Redesigning a minibinder against a Deinococcus diphosphokinase

The starting design is a 75-residue minibinder that lays two helices against its target, 2-amino-4-hydroxy-6-hydroxymethyldihydropteridine diphosphokinase from Deinococcus. All structures and binding effects here come from calculation, not experiment.

Target sequence: MSLALIALGGNLGDVVSSFQFALDWLDELGTIQGKSSLYRTIPVGVVDAQEDYLNAVVSLETTLVPEELLEELLNIEHARGRERFIKNGARTLDLDLLAYDDLVLNTERLTLPHPRMWERAFVLKPLGDILPDWVHPLKGQKVWEAVSGLDLEGVELEAEVW

Starting binder sequence: SREERDREFERKYDETRARKRALQEEAQRLEARGREGGVSDEEKRRIDERMEAAYARMYALVRLQKRLEAENAAQ

The predicted pose of the binder on its target:
């Protein structure tokens, strides 16, 4: 059994329903151990008012190896993608594999931990809800320490329970 | 025997994986067709419906795999 950290994002349609669809599928792939609050991410410096994002992070205990889990995440995204053929279309559901235990991996298909997770307030804030003491395997820093030093402008609590 | 049950579990599980892979490949072919130039909106909608059906079947197979794992662990 391994612990995977998965980020959820979306900015079109009924985003909470899309997240729940993803959680239902993920719960068949293992056991959801933690589910963060829901956060609204407001694009700083972009004036397009319909570009607000909702973000959350979950932890999943699973027997799937990283590549198998990645394939399932892609299946979930595609199963929920209702505007598959629209150019410049925003996505209704984005799923990112952030980490898998303390594995450091860099292949053509997968980089773990996710190369940008430690720079993203909309990832670290919700991750801190469920795993404040998780240690980044390359940076050696705990999540709560990273969050403490992070500019949280544009990341707002949307709902604690969802 | 335990060995017989383990081989049956592995066979069923492998069959489920193969079916999921086939559905993934079908969905990929459908997506590629829907992105081609000259495809009407009506044809894109029909392709989209078939892709949704393929993913619904994949989800059902994921649930079957979980049941097979639970049954094997209970033995």
């Amino acid at each position: 059994m391994s612990l995977a950290l998965i980020a959820l994002g979306g900015n079109l349609g009924d985003v909470v329903s899309s997240f729940q669809f993803a959680l239902d599928w993920l719960d068949e792939l293992g056991t959801i151990q933690g589910k963060s609050s829901l956060y609204r991410t407001i694009p700083v410096g972009v004036v397009d008012a319909q570009e607000d994002y909702l973000n959350a992070v979950v932890s999943l205990e699973t027997t799937l190896v990283p590549e198998e889990l990645l394939e399932e995440l892609l299946n979930i995204e595609h199963a929920r993608g209702r505007e598959r053929f629209i150019k410049n279309g925003a996505r209704t559901l984005d799923l990112d594999l952030l980490a898998y235990d303390d594995l450091v991996l860099n292949t053509e298909r997968l980089t773990l931990p996710h190369p940008r997770m430690w720079e993203r307030a909309f990832v670290l804030k919700p991750l801190g809800d469920i795993l404040p003491d998780w240690v980044h395997p390359l940076k050696g820093q705990k999540v709560w320490e990273a969050v403490s030093g992070l500019d949280l402008e544009g990341v707002e609590l949307e709902a604690e329970v969802w | 025997s335990r060995e017989e049950r383990d081989r049956e579990f592995e066979r069923k599980y492998d069959e489920t994986r193969a079916r999921k892979r086939a559905l993934q490949e079908e969905a990929q072919r459908l997506e590629a067709r829907g992105r081609e130039g000259g495809v009407s909106d009506e044809e894109k909608r029909r392709i989209d419906e078939r892709m949704e059906a393929a993913y619904a079947r994949m989800y059902a197979l994921v649930r079957l795999q979980k049941r097979l794992e639970a049954e094997n662990a209970a033995q």

The binder's helix 2 supplies most of the interface. Its Y59, V62, R63 and K66 meet a helical patch around target W25 and E28, Y55 rests on target N75, H78 and A79, and K44, I47, D48 and M51 lie against the target loop bearing R84 and F85. From helix 1, K20, Q24 and R35 reach target E72, N75 and F85, respectively.

Each mutant is made from, and compared with, the current lead, initially the starting design. Replacements are always in the binder.

1. Q: What does I47D+K66L do? In helix 2, I47 packs against target F85, while K66 lies against target E28 and hydrogen-bonds to the backbone of target D27. A: Predicted affinity falls sharply, and no reliable pose emerges. Aspartate probably suits an aromatic neighbor poorly, and leucine cannot make lysine's hydrogen bond, but either could be responsible.

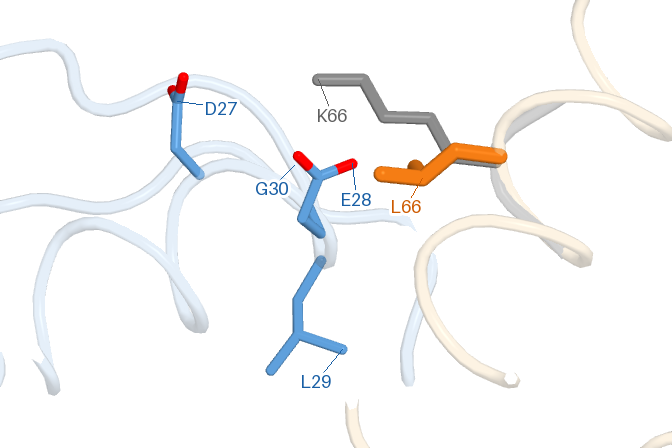
K66L laid onto the earlier design's pose near target D27, E28 and L29, with the old side chain gray, the new one orange and target residues blue. Here and below, any dashes link polar atoms that lie close in one sampled model; the discussion ignores those that don't recur across predictions.

2. Q: What about K66L alone, changing the lysine that meets target D27 and E28 but keeping I47? A: This too is predicted to be very harmful, leaving the binder's placement uncertain. K66L is therefore damaging by itself, probably because this acidic patch favors a long, positively charged hydrogen-bond donor.

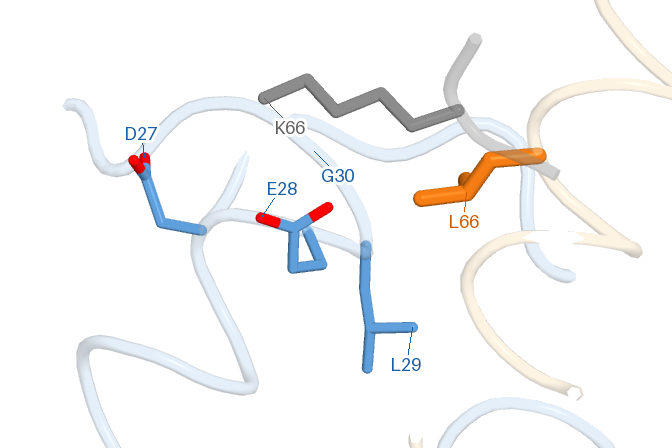
K66L beside target D27, E28, L29 and G30.

3. Q: How does R35A+Y55F fare? R35 in helix 1 leans on target F85, and Y55 in helix 2 covers target N75, H78 and A79, hydrogen-bonding to H78. A: Predicted affinity falls steeply, with no dependable pose. Alanine probably cannot reach the loop, and phenylalanine lacks tyrosine's hydroxyl, but this mutant cannot separate the two losses.

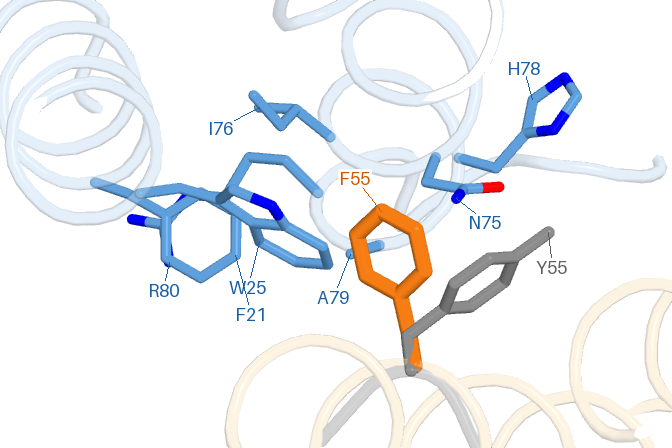
Y55F laid onto the earlier design's pose near target N75, H78 and A79.

4. Q: What comes of G34A+M58R? G34 in helix 1 just grazes target F85, and M58 in helix 2 brushes target W25 and N75. A: The pair is predicted to be very harmful, and the complex cannot be modelled with confidence. A methyl group may crowd the loop, or a long charged side chain may fit badly beside the tryptophan.

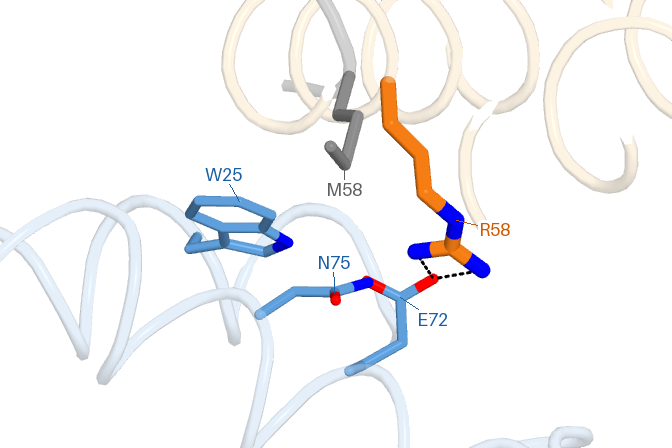
M58R with target W25, E72 and N75.

5. Q: And G34T alone, at the glycine that skims target F85? A: Predicted affinity falls a long way, and the pose is unresolved. So faint a contact hardly explains this. Perhaps the site has no room for a side chain, or the end of helix 1 needs glycine's backbone freedom; either would also fit the G34A mutant.

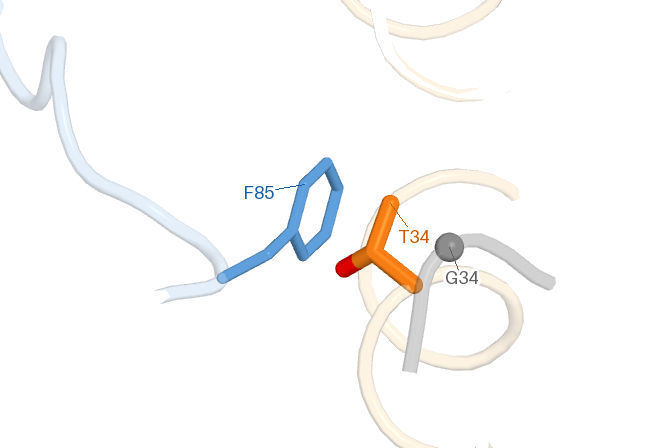
G34T laid onto the earlier design's pose beside target F85.

6. Q: What happens with K20R+Y55L? K20 in helix 1 forms a salt bridge with target E72, and Y55 sits over target N75, H78 and A79. A: A large fall in predicted affinity follows, without a trustworthy pose. Arginine keeps the charge, so losing the broad aromatic ring is the likelier cause, though it is not tested alone.

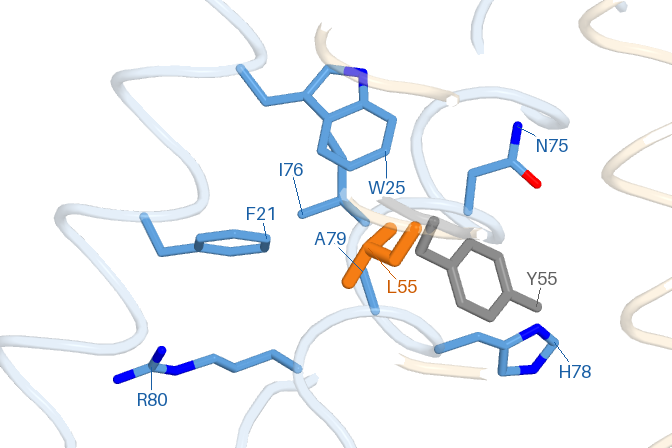
Y55L laid onto the earlier design's pose near target N75, H78 and A79.

7. Q: How about Y55S+Y59T? Both tyrosines are in helix 2, Y55 against target N75, H78 and A79, and Y59 against target D24, W25 and E28. A: The combination is predicted to be severely harmful, and no convincing pose is found. Small polar side chains probably leave gaps where the rings covered the target's helices.

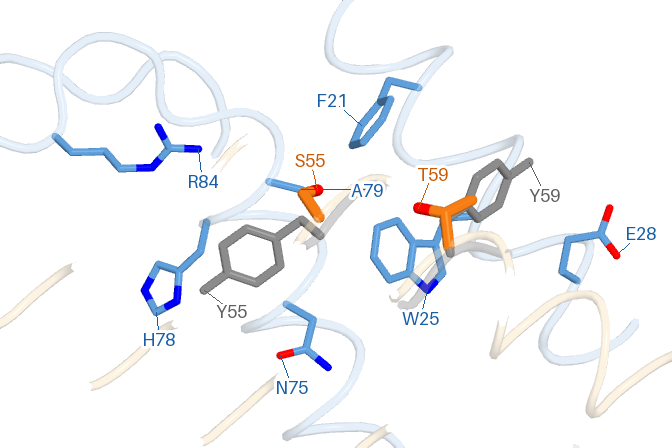
Y55S+Y59T laid onto the earlier design's pose near target W25, E28, N75 and H78.

8. Q: What is the effect of Q24E? This helix 1 glutamine touches target N75 and hydrogen-bonds to it. A: Predicted affinity falls heavily, and the binder has no well-defined placement. Glutamate keeps the shape but cannot donate a hydrogen bond, and its charge may be repelled by nearby target E71.

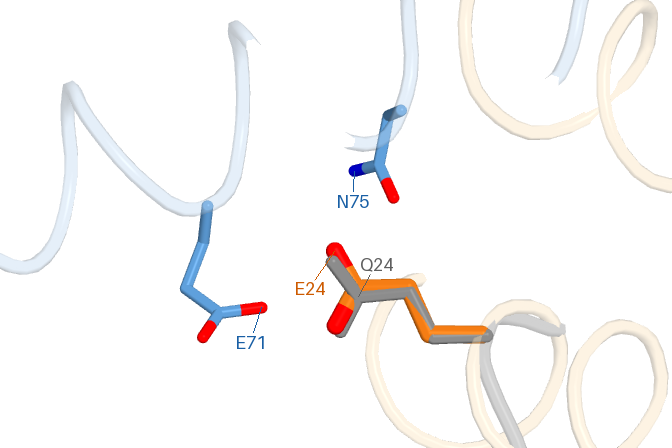
Q24E laid onto the earlier design's pose beside target E71 and N75.

9. Q: Where does K20E+Q24L lead? K20 pairs with target E72, and Q24 hydrogen-bonds to target N75. A: It is predicted to be very harmful, again without a reliable pose. Reversing the charge probably turns attraction to target E72 into repulsion, while leucine offers the asparagine no polar partner. Their shares of the damage are unknown.

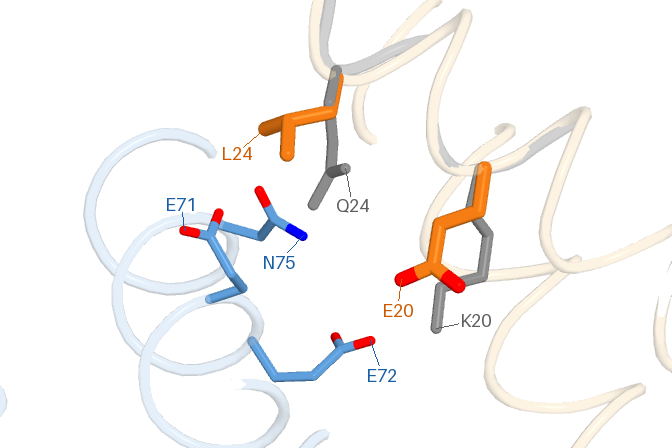
K20E+Q24L laid onto the earlier design's pose near target E71, E72 and N75.

10. Q: What does D48Q+R63H do? Both helix 2 residues pack against oppositely charged partners and form salt bridges, D48 with target R84 and R63 with target E28. A: Predicted affinity falls. Q48 now lies against target R82 and I86, while H63 still touches target E28 and hydrogen-bonds to it. Both salt bridges are gone, and the new contacts apparently do not make up for them.

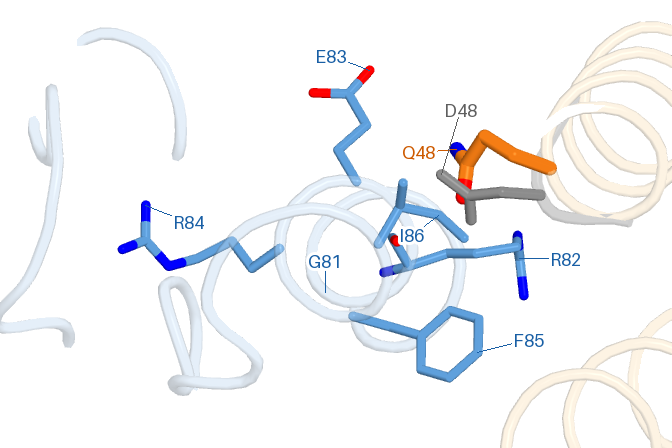
D48Q beside the target loop, including R82, R84 and I86.

11. Q: What about D48E+M51K? D48 forms its salt bridge with target R84, and M51, a turn along helix 2, rests on the same arginine. A: This is predicted to be harmful, and the pose is uncertain. Lysine may be repelled by target R84, or the longer acid may misplace its charge.

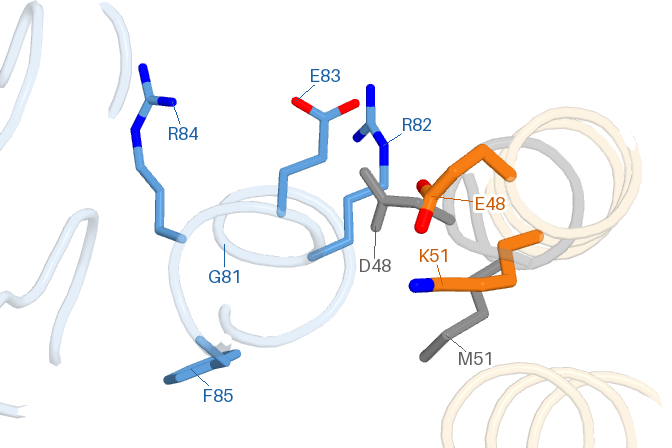
D48E+M51K beside target E83, R84 and F85.

12. Q: How does R17K+Y55F fare? R17 in helix 1 is only in glancing contact with target E68, while Y55 packs on target N75, H78 and A79 and hydrogen-bonds to H78. A: The pair is predicted to be harmless but no real help, so the current lead stays. K17 forms a salt bridge with target E68, and F55 keeps its packing on target H78 and A79. The hydroxyl may be dispensable, which would point to R35A in mutant 3, although the new salt bridge could be masking a loss.

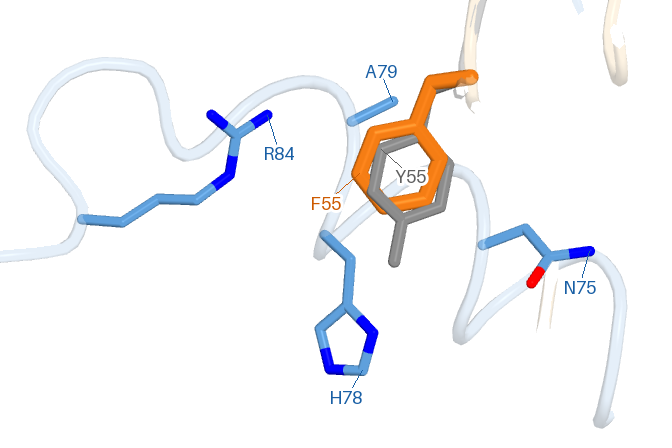
Y55F with target N75, H78, A79 and R84.

13. Q: What follows from Y59F+K66H? Y59 lies across target D24, W25 and E28, and K66 contacts target E28 and the backbone of D27. A: Predicted affinity falls drastically, with no credible pose. Histidine is shorter than lysine and mostly uncharged, so position 66 is a suspect given mutant 2, but a cost from Y59F cannot be excluded.

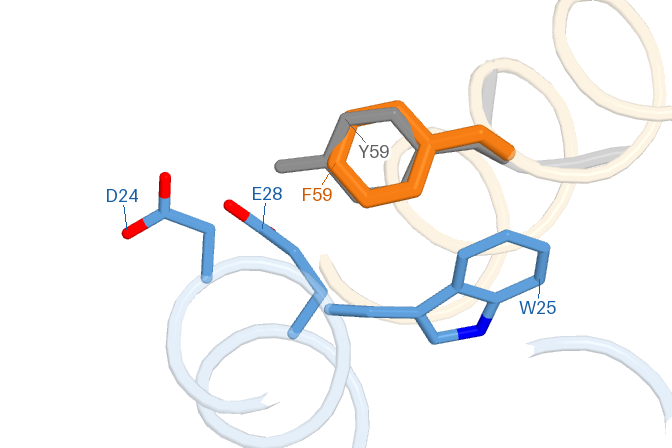
Y59F laid onto the earlier design's pose near target D24, W25 and E28.

14. Q: And Q24Y+Y59Q? Q24 hydrogen-bonds to target N75, and Y59 covers target D24, W25 and E28. A: The exchange is predicted to be harmful, and its pose is doubtful. Tyrosine may be too bulky to reproduce the amide's hydrogen bond, while glutamine probably covers the target's tryptophan less well than a ring.

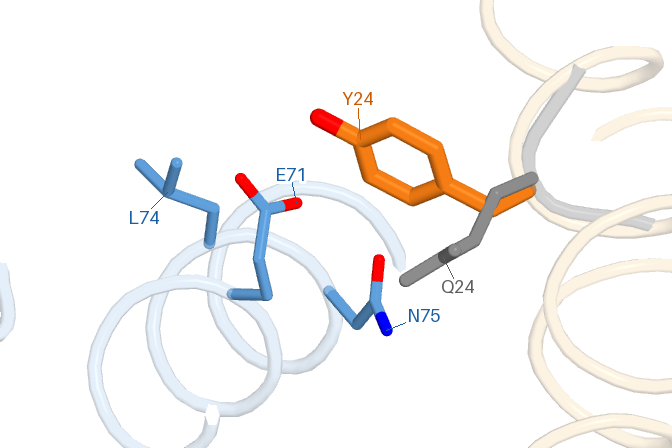
Q24Y laid onto the earlier design's pose near target E71, L74 and N75.

15. Q: What comes of R2E+Y59F? R2, at the start of helix 1, has no lasting contact with the target, and Y59 rests on target D24, W25 and E28. A: Predicted affinity rises, and this mutant becomes the current lead. E2 also stays off the target, and F59 keeps the tyrosine's partners, so the contacts do not explain the gain. Phenylalanine may be easier to bury, or glutamate may stabilize the helix's N-terminus. The result also casts more suspicion on K66H in mutant 13.

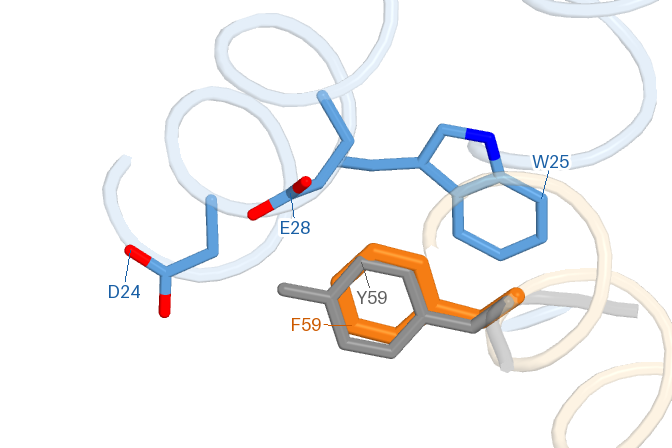
Y59F with target D24, W25 and E28.

16. Q: What does K44H+M58V do? In helix 2 of the current lead, K44 lies against target F85 and I86, and M58 against target W25. A: The pair is predicted to be helpful and is carried forward. H44 keeps target F85, and V58 keeps target W25. Elsewhere, binder R35 gains a hydrogen bond to the backbone of target R84, and K66 a salt bridge with target E28, while F59 loses target D24 and V62 loses target E28 and L29. More compact side chains may let the helix settle differently, but neither replacement can be credited alone.

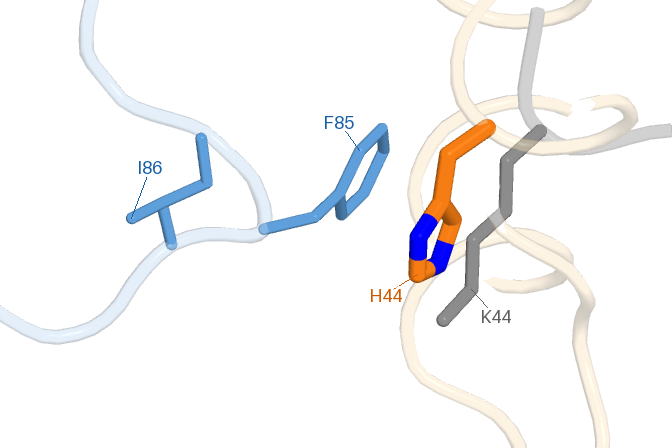
K44H beside target F85 and I86.

17. Q: What happens with V58M+F59R? V58 touches target W25, and F59 packs against target W25 and E28. A: Predicted affinity falls sharply. M58 merely brushes target N75. R59 still lies on target W25 and E28, adding a salt bridge to E28 and a hydrogen bond to the backbone of target D24. However, binder V62 loses target W25, and K66 loses its packing on target E28 and its bond to the D27 backbone. The new polar contacts seem to come at the expense of the neighbors' fit, though both replacements may contribute.

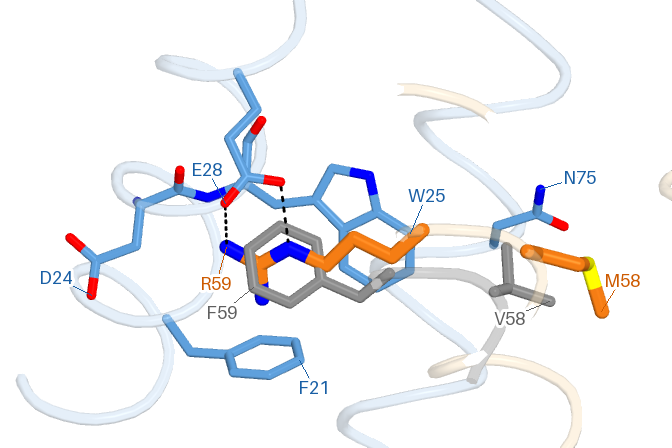
V58M+F59R with target D24, W25, E28 and N75.

18. Q: What is the effect of E31R? This helix 1 glutamate makes only marginal contact with target H78 and F85. A: Predicted affinity rises, making this mutant the current lead. R31 packs against target H78 and E83. Binder R35 trades its bond to the backbone of target R84 for a salt bridge with target E83. Binder D48 loses its salt bridge with target R84 but packs against it and hydrogen-bonds to the backbone of target F85, while M51 leaves R84. Exchanging a negative charge for a positive one near target E83 probably lets the loop sit more favorably.

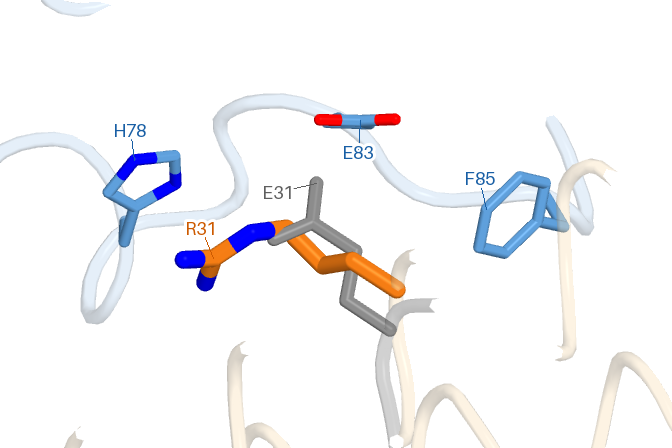
E31R with target H78, E83 and F85.

The best design overall is mutant 18, which carries R2E+E31R+K44H+M58V+Y59F. Its predicted affinity is far above that of the start, and its interface is modelled with confidence.

Final binder sequence: SEEERDREFERKYDETRARKRALQEEAQRLRARGREGGVSDEEHRRIDERMEAAYARVFALVRLQKRLEAENAAQ

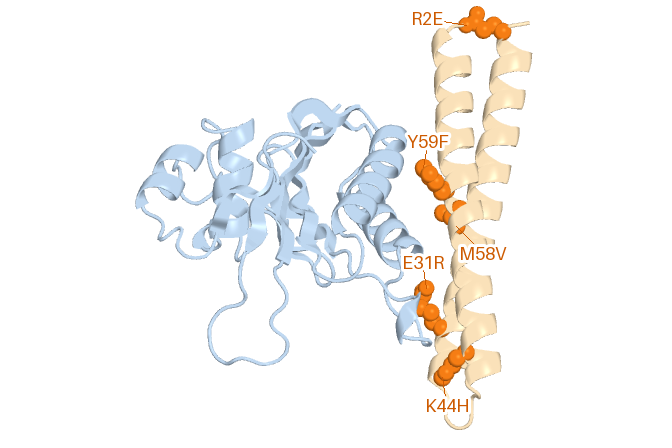
The whole final complex, with the target pale blue, the binder pale orange and side chains that differ from the start as orange spheres.

For this target, the predictions favor a nonpolar center with well-placed polar groups around it. The center takes aromatic rings at binder position 55, over target N75, H78 and A79, and position 59, over target D24, W25 and E28. Neither ring appears to need a hydroxyl. Compact valines at binder positions 58 and 62 complete the packing on target W25.

Around this center, the favored binder residues are K66 at target D27 and E28, R63 at target E28, K20 at target E72, and the amide of Q24 at target N75. At the target loop, the predictions favor binder R31 and R35 near E83, H44, I47 and M51 against F85, and D48 bonding to the backbone. Many of these preferences rest on paired replacements or on contacts alone.

The clearest things to avoid, each predicted to be very harmful by itself, are leucine at binder position 66, glutamate at 24 and threonine in place of G34. Paired replacements also argue against losing either central ring, putting arginine at 58 or 59, shortening R35, or giving up the charges of D48 and R63 together.